A histidine sat in the middle of the site, in a loop beside which the binder laid two of its helices. The target was a Chloroflexota protein containing a methylated-DNA-[protein]-cysteine S-methyltransferase DNA binding domain, and the design was an 80-residue minibinder. All structures and binding outcomes here were computer predictions, not measurements.

Target sequence: MAKSRSDEQLTYDVFDTDMGWVAIVGGDQGIVRASLPEATPETALDFVQPEVSMAIHSPDEYVDARMLIAAYCAGEAVDLTNIPIDTRDATPFTRNAWEACRSIPAGETRSYGWLAEQAGNVKAARGAGQAMARNKLALLVPCHRVVSSTGALHGFGGAGLPLKSRLLGMEANR

Starting binder: PSEKEKVEEYAKKNPMFKKYVEMFKEFVDDEELFIKMAGHLLRRAIEVGGDDEKIQEIAQELMDKVIMAPDEELGKLFDN

Folding the sequences together gives this model.
Amino acid sequence: MAKSRSDEQLTYDVFDTDMGWVAIVGGDQGIVRASLPEATPETALDFVQPEVSMAIHSPDEYVDARMLIAAYCAGEAVDLTNIPIDTRDATPFTRNAWEACRSIPAGETRSYGWLAEQAGNVKAARGAGQAMARNKLALLVPCHRVVSSTGALHGFGGAGLPLKSRLLGMEANR
Amino acid sequence: PSEKEKVEEYAKKNPMFKKYVEMFKEFVDDEELFIKMAGHLLRRAIEVGGDDEKIQEIAQELMDKVIMAPDEELGKLFDN
């Protein structure tokens, strides 16, 4: 039986990348919150509330994750799926959707219908959209790779259309 | 003509509108809710003279409402 997250000592790091500041918060089993690249460290830290307020700043625990995320933000072809994440607080459907989303390779996209099917309910495209809109693990769960089957984009997961387009373009060019 | 027919006719003329109406269908299985949502976008698209950027912005707002609404509130979102 997995231990409650509220019993864990959380740690965090916040760091600059070519796309802006990223904040990450983690516990014993992996990262539980990750921000999009933001204009300031304060804005990045705001995205990972309330978890960061209960966390100790511990950058030495995040050397590998920081290096991979910074390389990704610099446009390098790196694999972020090796960074451990902890999705215990998510519902089973949302966890399955996030895990399926994470399996989408950089440079590829999938539809919301596909994501709903992978999450266990082919008729739950709205639920898949909700899972992407509520993404707590930016970049690590690459919600920008989930698009309409018609090619229309929507800025789910806290990213607006400009950032989603930028990430997709960056990945297509590598 | 019906709301559905008006939506279909405008979609033939405006590719941005067509893209988003088709996207709505991916999220909304309920035919009545879909027609209300698409009709709402149609009225706004006409108000903005078919401007692609404004249609996209309005479609984003409508998508946000549908995606984030509680299941029990869906049937009321576009009542007017």

That histidine was H154; like it, every residue numbered above 100 below belongs to the target, and the rest to the binder. Binder helix 2 lay against S148 through H154, helix 4 reached from L161 past H154 to Q130, and the following binder loop met R126. Each variant was built on the working design, the best one so far.

## Variant 1: E26G, Q56D

With E26G and Q56D in place, predicted binding fell sharply. E26 had hydrogen-bonded to S148 and S149, and Q56 had rested on L161. The variant could not be placed reliably on the target. Glycine cannot make side-chain bonds and tends to loosen helices, a plausible cause, though Q56D may have contributed.

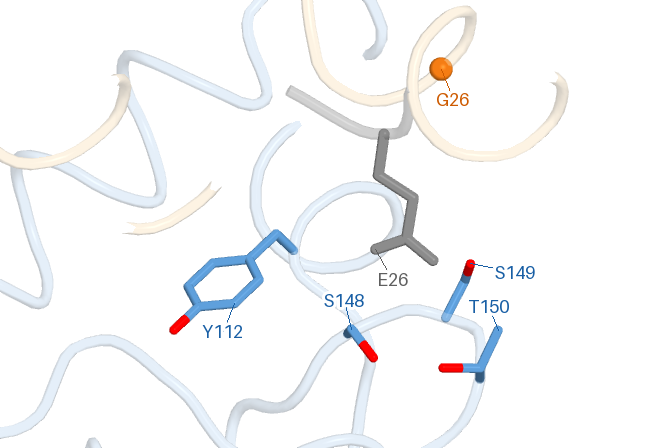
E26G near Y112, S148, S149 and T150, with the old side chain gray, the new residue orange and target residues blue. Dashes in these pictures mark polar contacts in a single prediction; the text counts only contacts that most of the models share.

## Variant 2: M23F, Q60N

M23F and Q60N yielded a tighter predicted binder. On helix 2, F23 kept methionine's contacts with S148, A152 and H154 and added Y112. On helix 4, the shorter N60 retained hydrogen bonds to the L153 and G155 backbone but lost those to H154. The ring may have filled its space better, although neither mutation was tested alone. Both entered the working design.

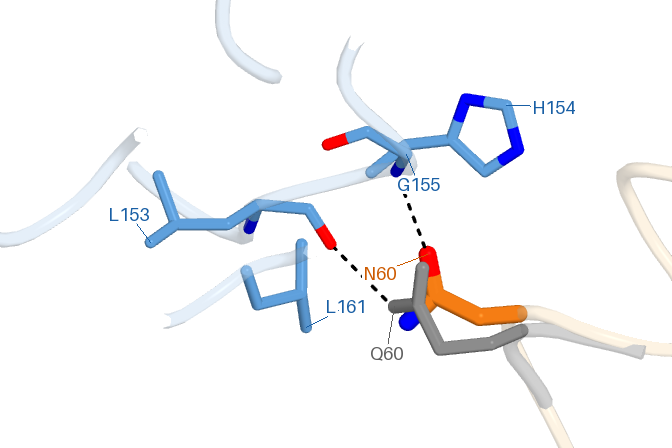
Q60N beside target residues L153, H154, G155 and L161.

## Variant 3: F27L, Q56E, M63I

The variant carrying F27L, Q56E and M63I was predicted to be a stronger binder. F27 had packed against Y112, A125, R126 and G129, whereas L27 only grazed A125 and R126. E56 stayed on L161 and I63 on H154. Meanwhile E22 reached T150, and E26 gained hydrogen bonds to the Y112 and G113 backbone, perhaps because a smaller neighbour let helix 2 settle differently. All three mutations were carried forward.

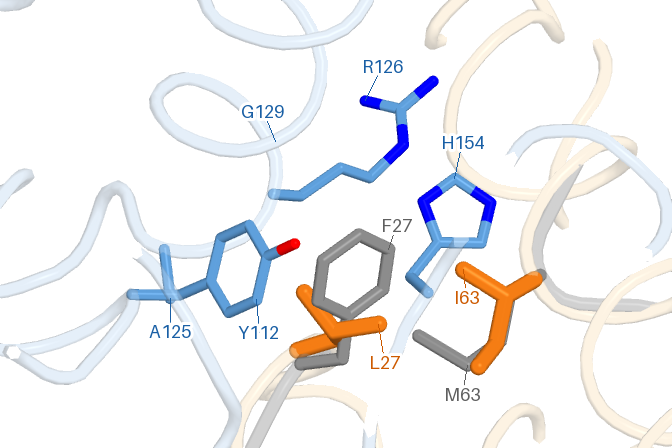
F27L and M63I among target residues Y112, A125, R126, G129 and H154.

## Variant 4: L27F, E56Q, M68F

Under L27F, E56Q and M68F, modelled binding was impaired. F27 recovered its old packing, Q56 still met L161, and F68 pressed on A133, which methionine had only brushed. However, the recently gained E22 contact and E26 bonds disappeared, suggesting that they were worth more than the ring's packing. The variant was dropped.

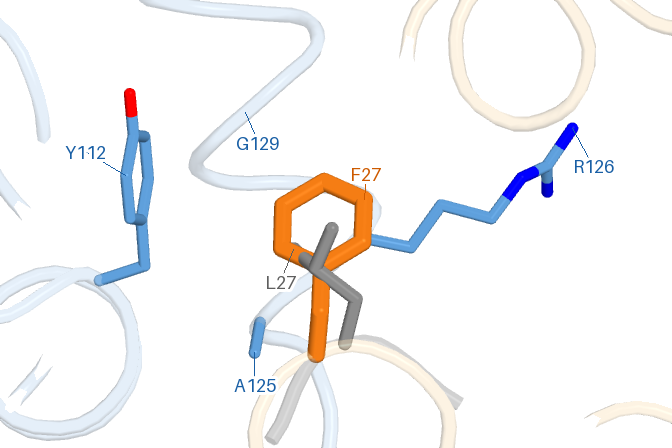
L27F facing target residues Y112, A125, R126 and G129.

## Variant 5: K19R, Y20L, I67L

K19R, Y20L and I67L sent predicted affinity far down. Y20 had packed on A152 and L153 and hydrogen-bonded to the L153 backbone; L20, lacking the hydroxyl and the reach, made no lasting contact. R19 only skimmed A152, where lysine had packed, while L67 kept isoleucine's contacts and added R126. Losing the tyrosine seemed the likeliest cost.

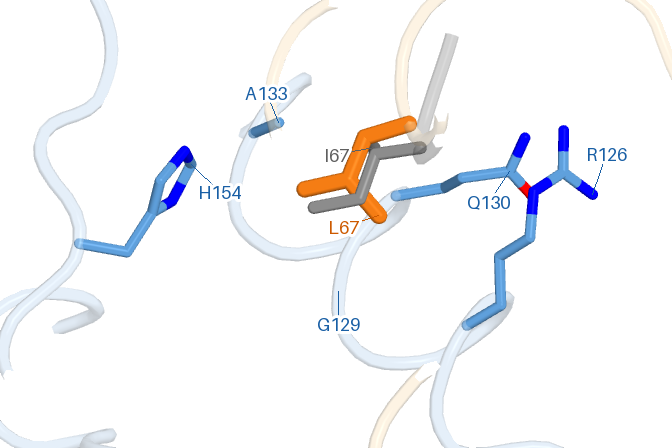
I67L near target residues R126, G129, Q130 and A133.

## Variant 6: F23Y, E57Y, V66P

Computed binding after F23Y, E57Y and V66P was far worse than that of the working design, and no dependable complex emerged. V66 had held R126 through packing and a backbone hydrogen bond, and proline could have distorted that part of helix 4. The added hydroxyl at position 23 might also have crowded its niche. E57 had had little to lose, merely brushing G157.

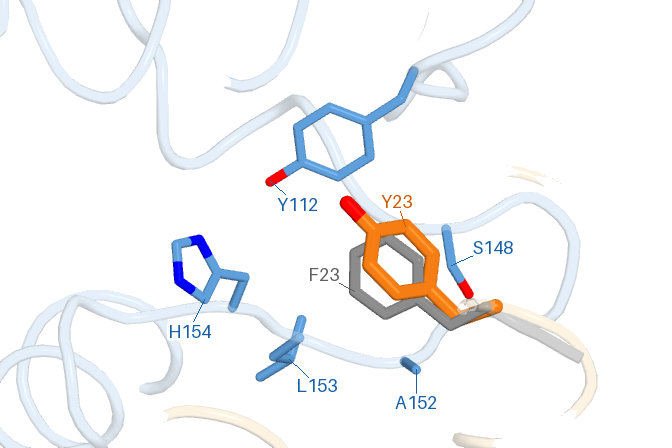
F23Y laid onto the earlier design's pose, near target residues Y112, S148, A152 and H154.

## Variant 7: D64F, A69G

With D64F and A69G in place, predicted binding fell steeply, leaving the bound arrangement uncertain. D64 had hydrogen-bonded to H154 and the G157 backbone, which a phenyl ring cannot do. A69 had bonded to R126 through its backbone; glycine could still do so, but may have made the loop too mobile.

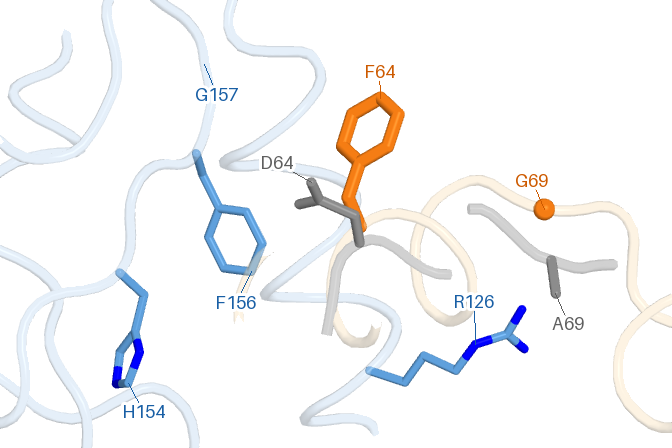
D64F and A69G with target residues R126, H154, F156 and G157.

## Variant 8: Y20L, N60S

Y20L and N60S yielded a much looser predicted binder. L20 again lost hold of A152 and L153. S60 formed a hydrogen bond to H154 but gave up asparagine's packing and its bonds to the L153 and G155 backbone. Both helices thus lost bonds to the same stretch of target backbone, which probably explained the decline.

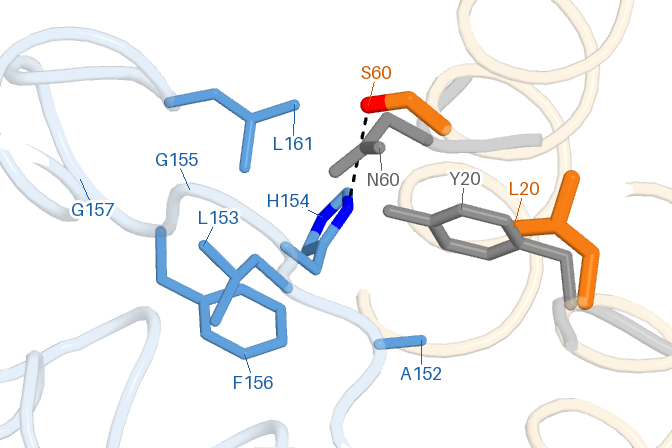
N60S and Y20L along the target loop from A152 to G157.

## Variant 9: E26K, L27A, I63Q

The variant with E26K, L27A and I63Q was predicted to be a far weaker binder, with no trustworthy placement. E26 had bonded to Y112, G113 and S149, and lysine's side chain cannot accept hydrogen bonds as a carboxylate does. I63Q also put a polar group where isoleucine had lain on H154, while L27A shortened a side chain in only light contact. Their effects could not be separated.

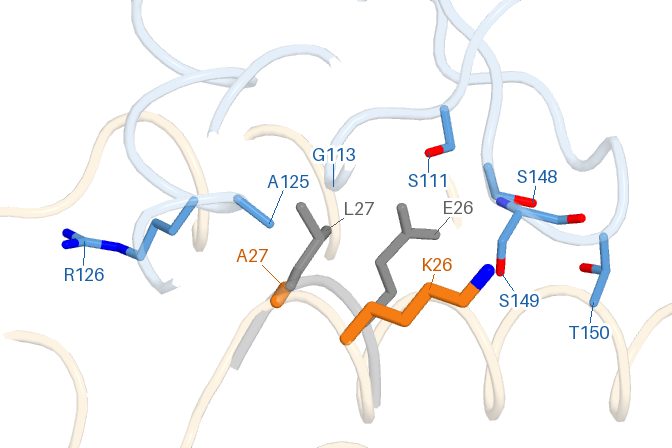
E26K and L27A laid onto the earlier design's pose, near target residues G113, A125, R126 and S149.

## Variant 10: F23M, E57K, N60Q

Under F23M, E57K and N60Q, modelled binding was severely impaired. M23 touched the same residues as F23, and Q60 kept the bonds to L153 and G155. Position 60 lost G158, position 57 its faint touch on G157, and Y20 its packing on L153. These small changes did not explain so large a drop.

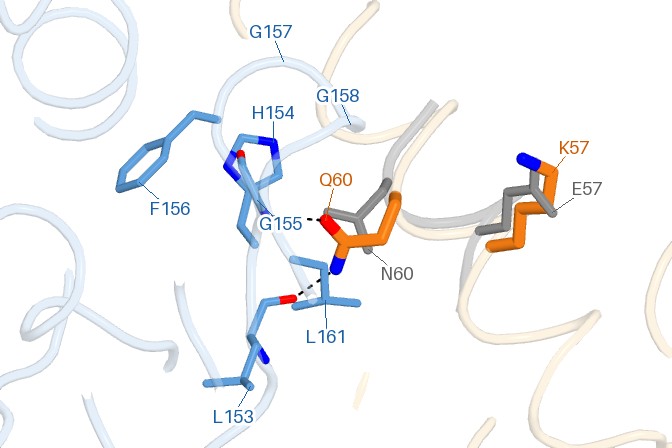
N60Q and E57K beside target residues L153 through G158 and L161.

## Variant 11: K19M, E57L, K76G

K19M, E57L and K76G moved predicted affinity up. M19 rested on A152 as lysine had, and position 76 had no stable target contact before or after. L57 packed on G158, where glutamate had only grazed G157. Nonpolar side chains may have suited these small, uncharged target residues better. The trio joined the working design.

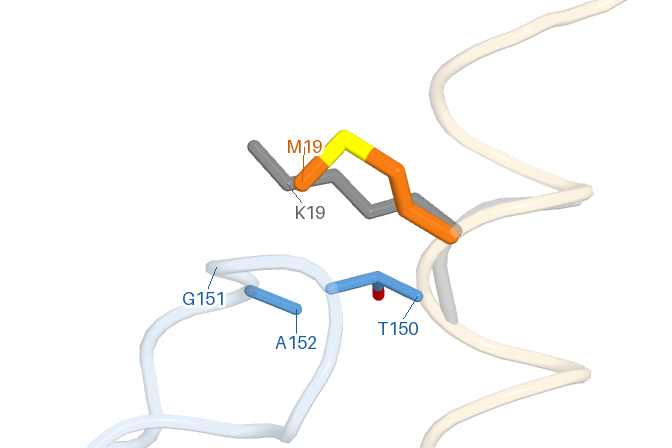
K19M next to target residues T150, G151 and A152.

## Variant 12: E56A, L74Y

Computed binding after E56A and L74Y was worse than that of the new working design. A56 scarcely reached L161, against which the longer glutamate had packed. Y74 lay on R126 just as leucine had, so the ring apparently offered too little in return.

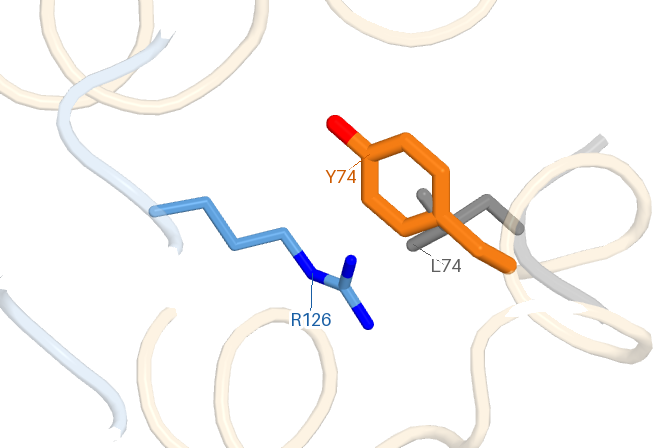
L74Y beside target residue R126.

## Variant 13: N60W, I63T

With N60W and I63T in place, predicted binding fell a long way. W60 packed on H154, G155 and L161 but lacked asparagine's hydrogen bonds to the loop backbone. T63 still met H154, while F23 lost A152. Bulk at position 60 seemed a poor substitute for a well-placed amide.

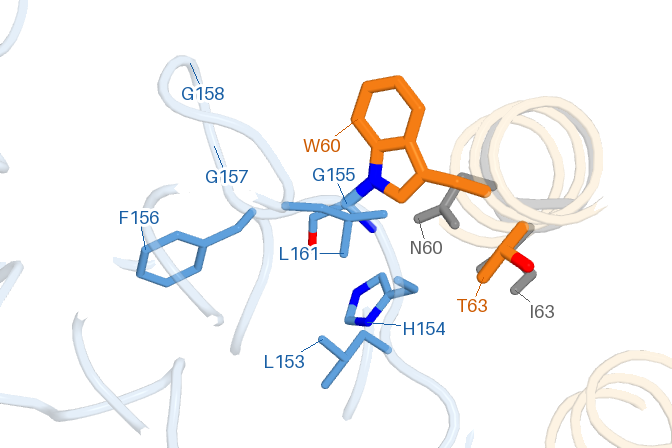
N60W and I63T against target residues L153 through G158 and L161.

## Variant 14: F23V, D64E

F23V and D64E yielded a much looser predicted binder whose position on the target was unresolved. Valine was probably too short to span Y112, S148, A152 and H154. Glutamate kept aspartate's charge, but its extra length could have misaligned the bonds to H154 and G157.

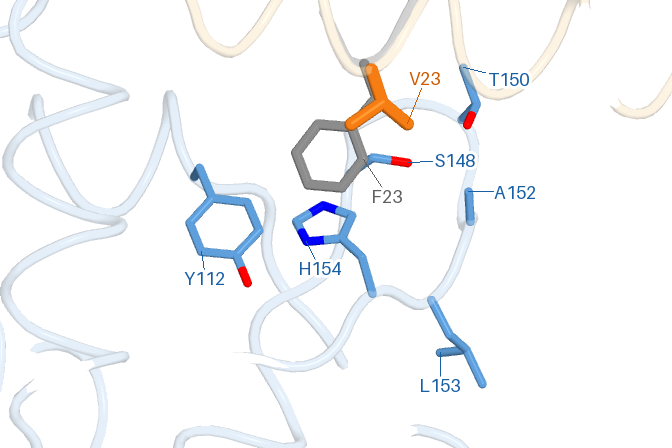
F23V among target residues Y112, S148, A152 and H154.

## Variant 15: E22R, F23R, L57Y

The variant bearing E22R, F23R and L57Y was predicted to be a far weaker binder and gave no reliable complex. Arginine at position 23 may have forced a charge into the niche that phenylalanine had filled. The other mutations could have disturbed the packing of E22 on T150 and L57 on G158.

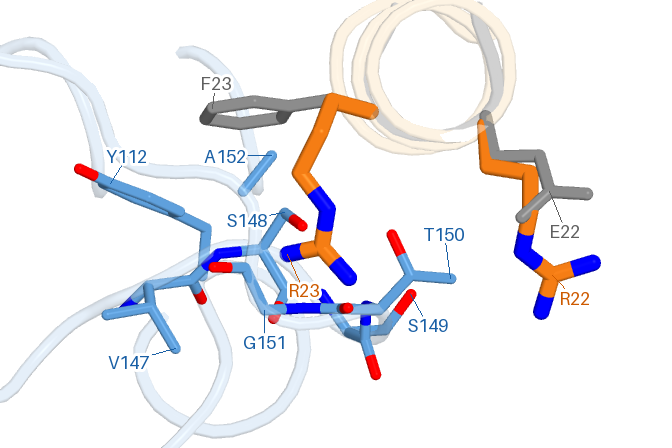
F23R and E22R laid onto the earlier design's pose, near target residues Y112 and V147 through A152.

## What the predictions favored

The best design was variant 11, which carried K19M, M23F, F27L, Q56E, E57L, Q60N, M63I and K76G. Its predicted binding was far better than the starting binder's, and its interface was modelled with confidence.

Final binder: PSEKEKVEEYAKKNPMFKMYVEFFKELVDDEELFIKMAGHLLRRAIEVGGDDEKIELIANELIDKVIMAPDEELGGLFDN

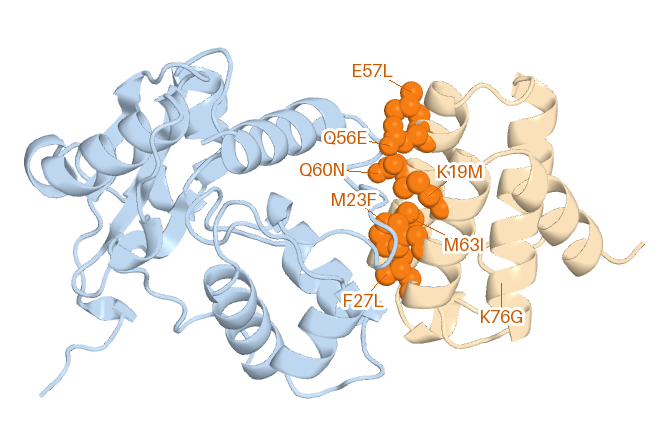
The final complex, with the target pale blue, the binder pale orange and side chains that differ from the start as orange spheres.

Because mutations always came in groups, the preferences of single positions remained inferences. The predictions favored polar groups placed to bond with the target's backbone: tyrosine at binder position 20 for L153, glutamate at 26 for Y112, G113 and S149, asparagine at 60 for L153 and G155, and aspartate at 64 for G157 as well as the H154 side chain. Around these they favored phenylalanine at 23 and isoleucine at 63 against H154, leucine rather than a ring at 27, nonpolar side chains at 19 and 57, and enough length at 56 to reach L161. Target R126 was held by the backbone of V66 and A69, a salt bridge from D71 and packing from L74.

The predictions disfavored variants that removed or resized the hydrogen-bonding side chains, made position 23 small or polar, or put glycine or proline at contact positions in the helices.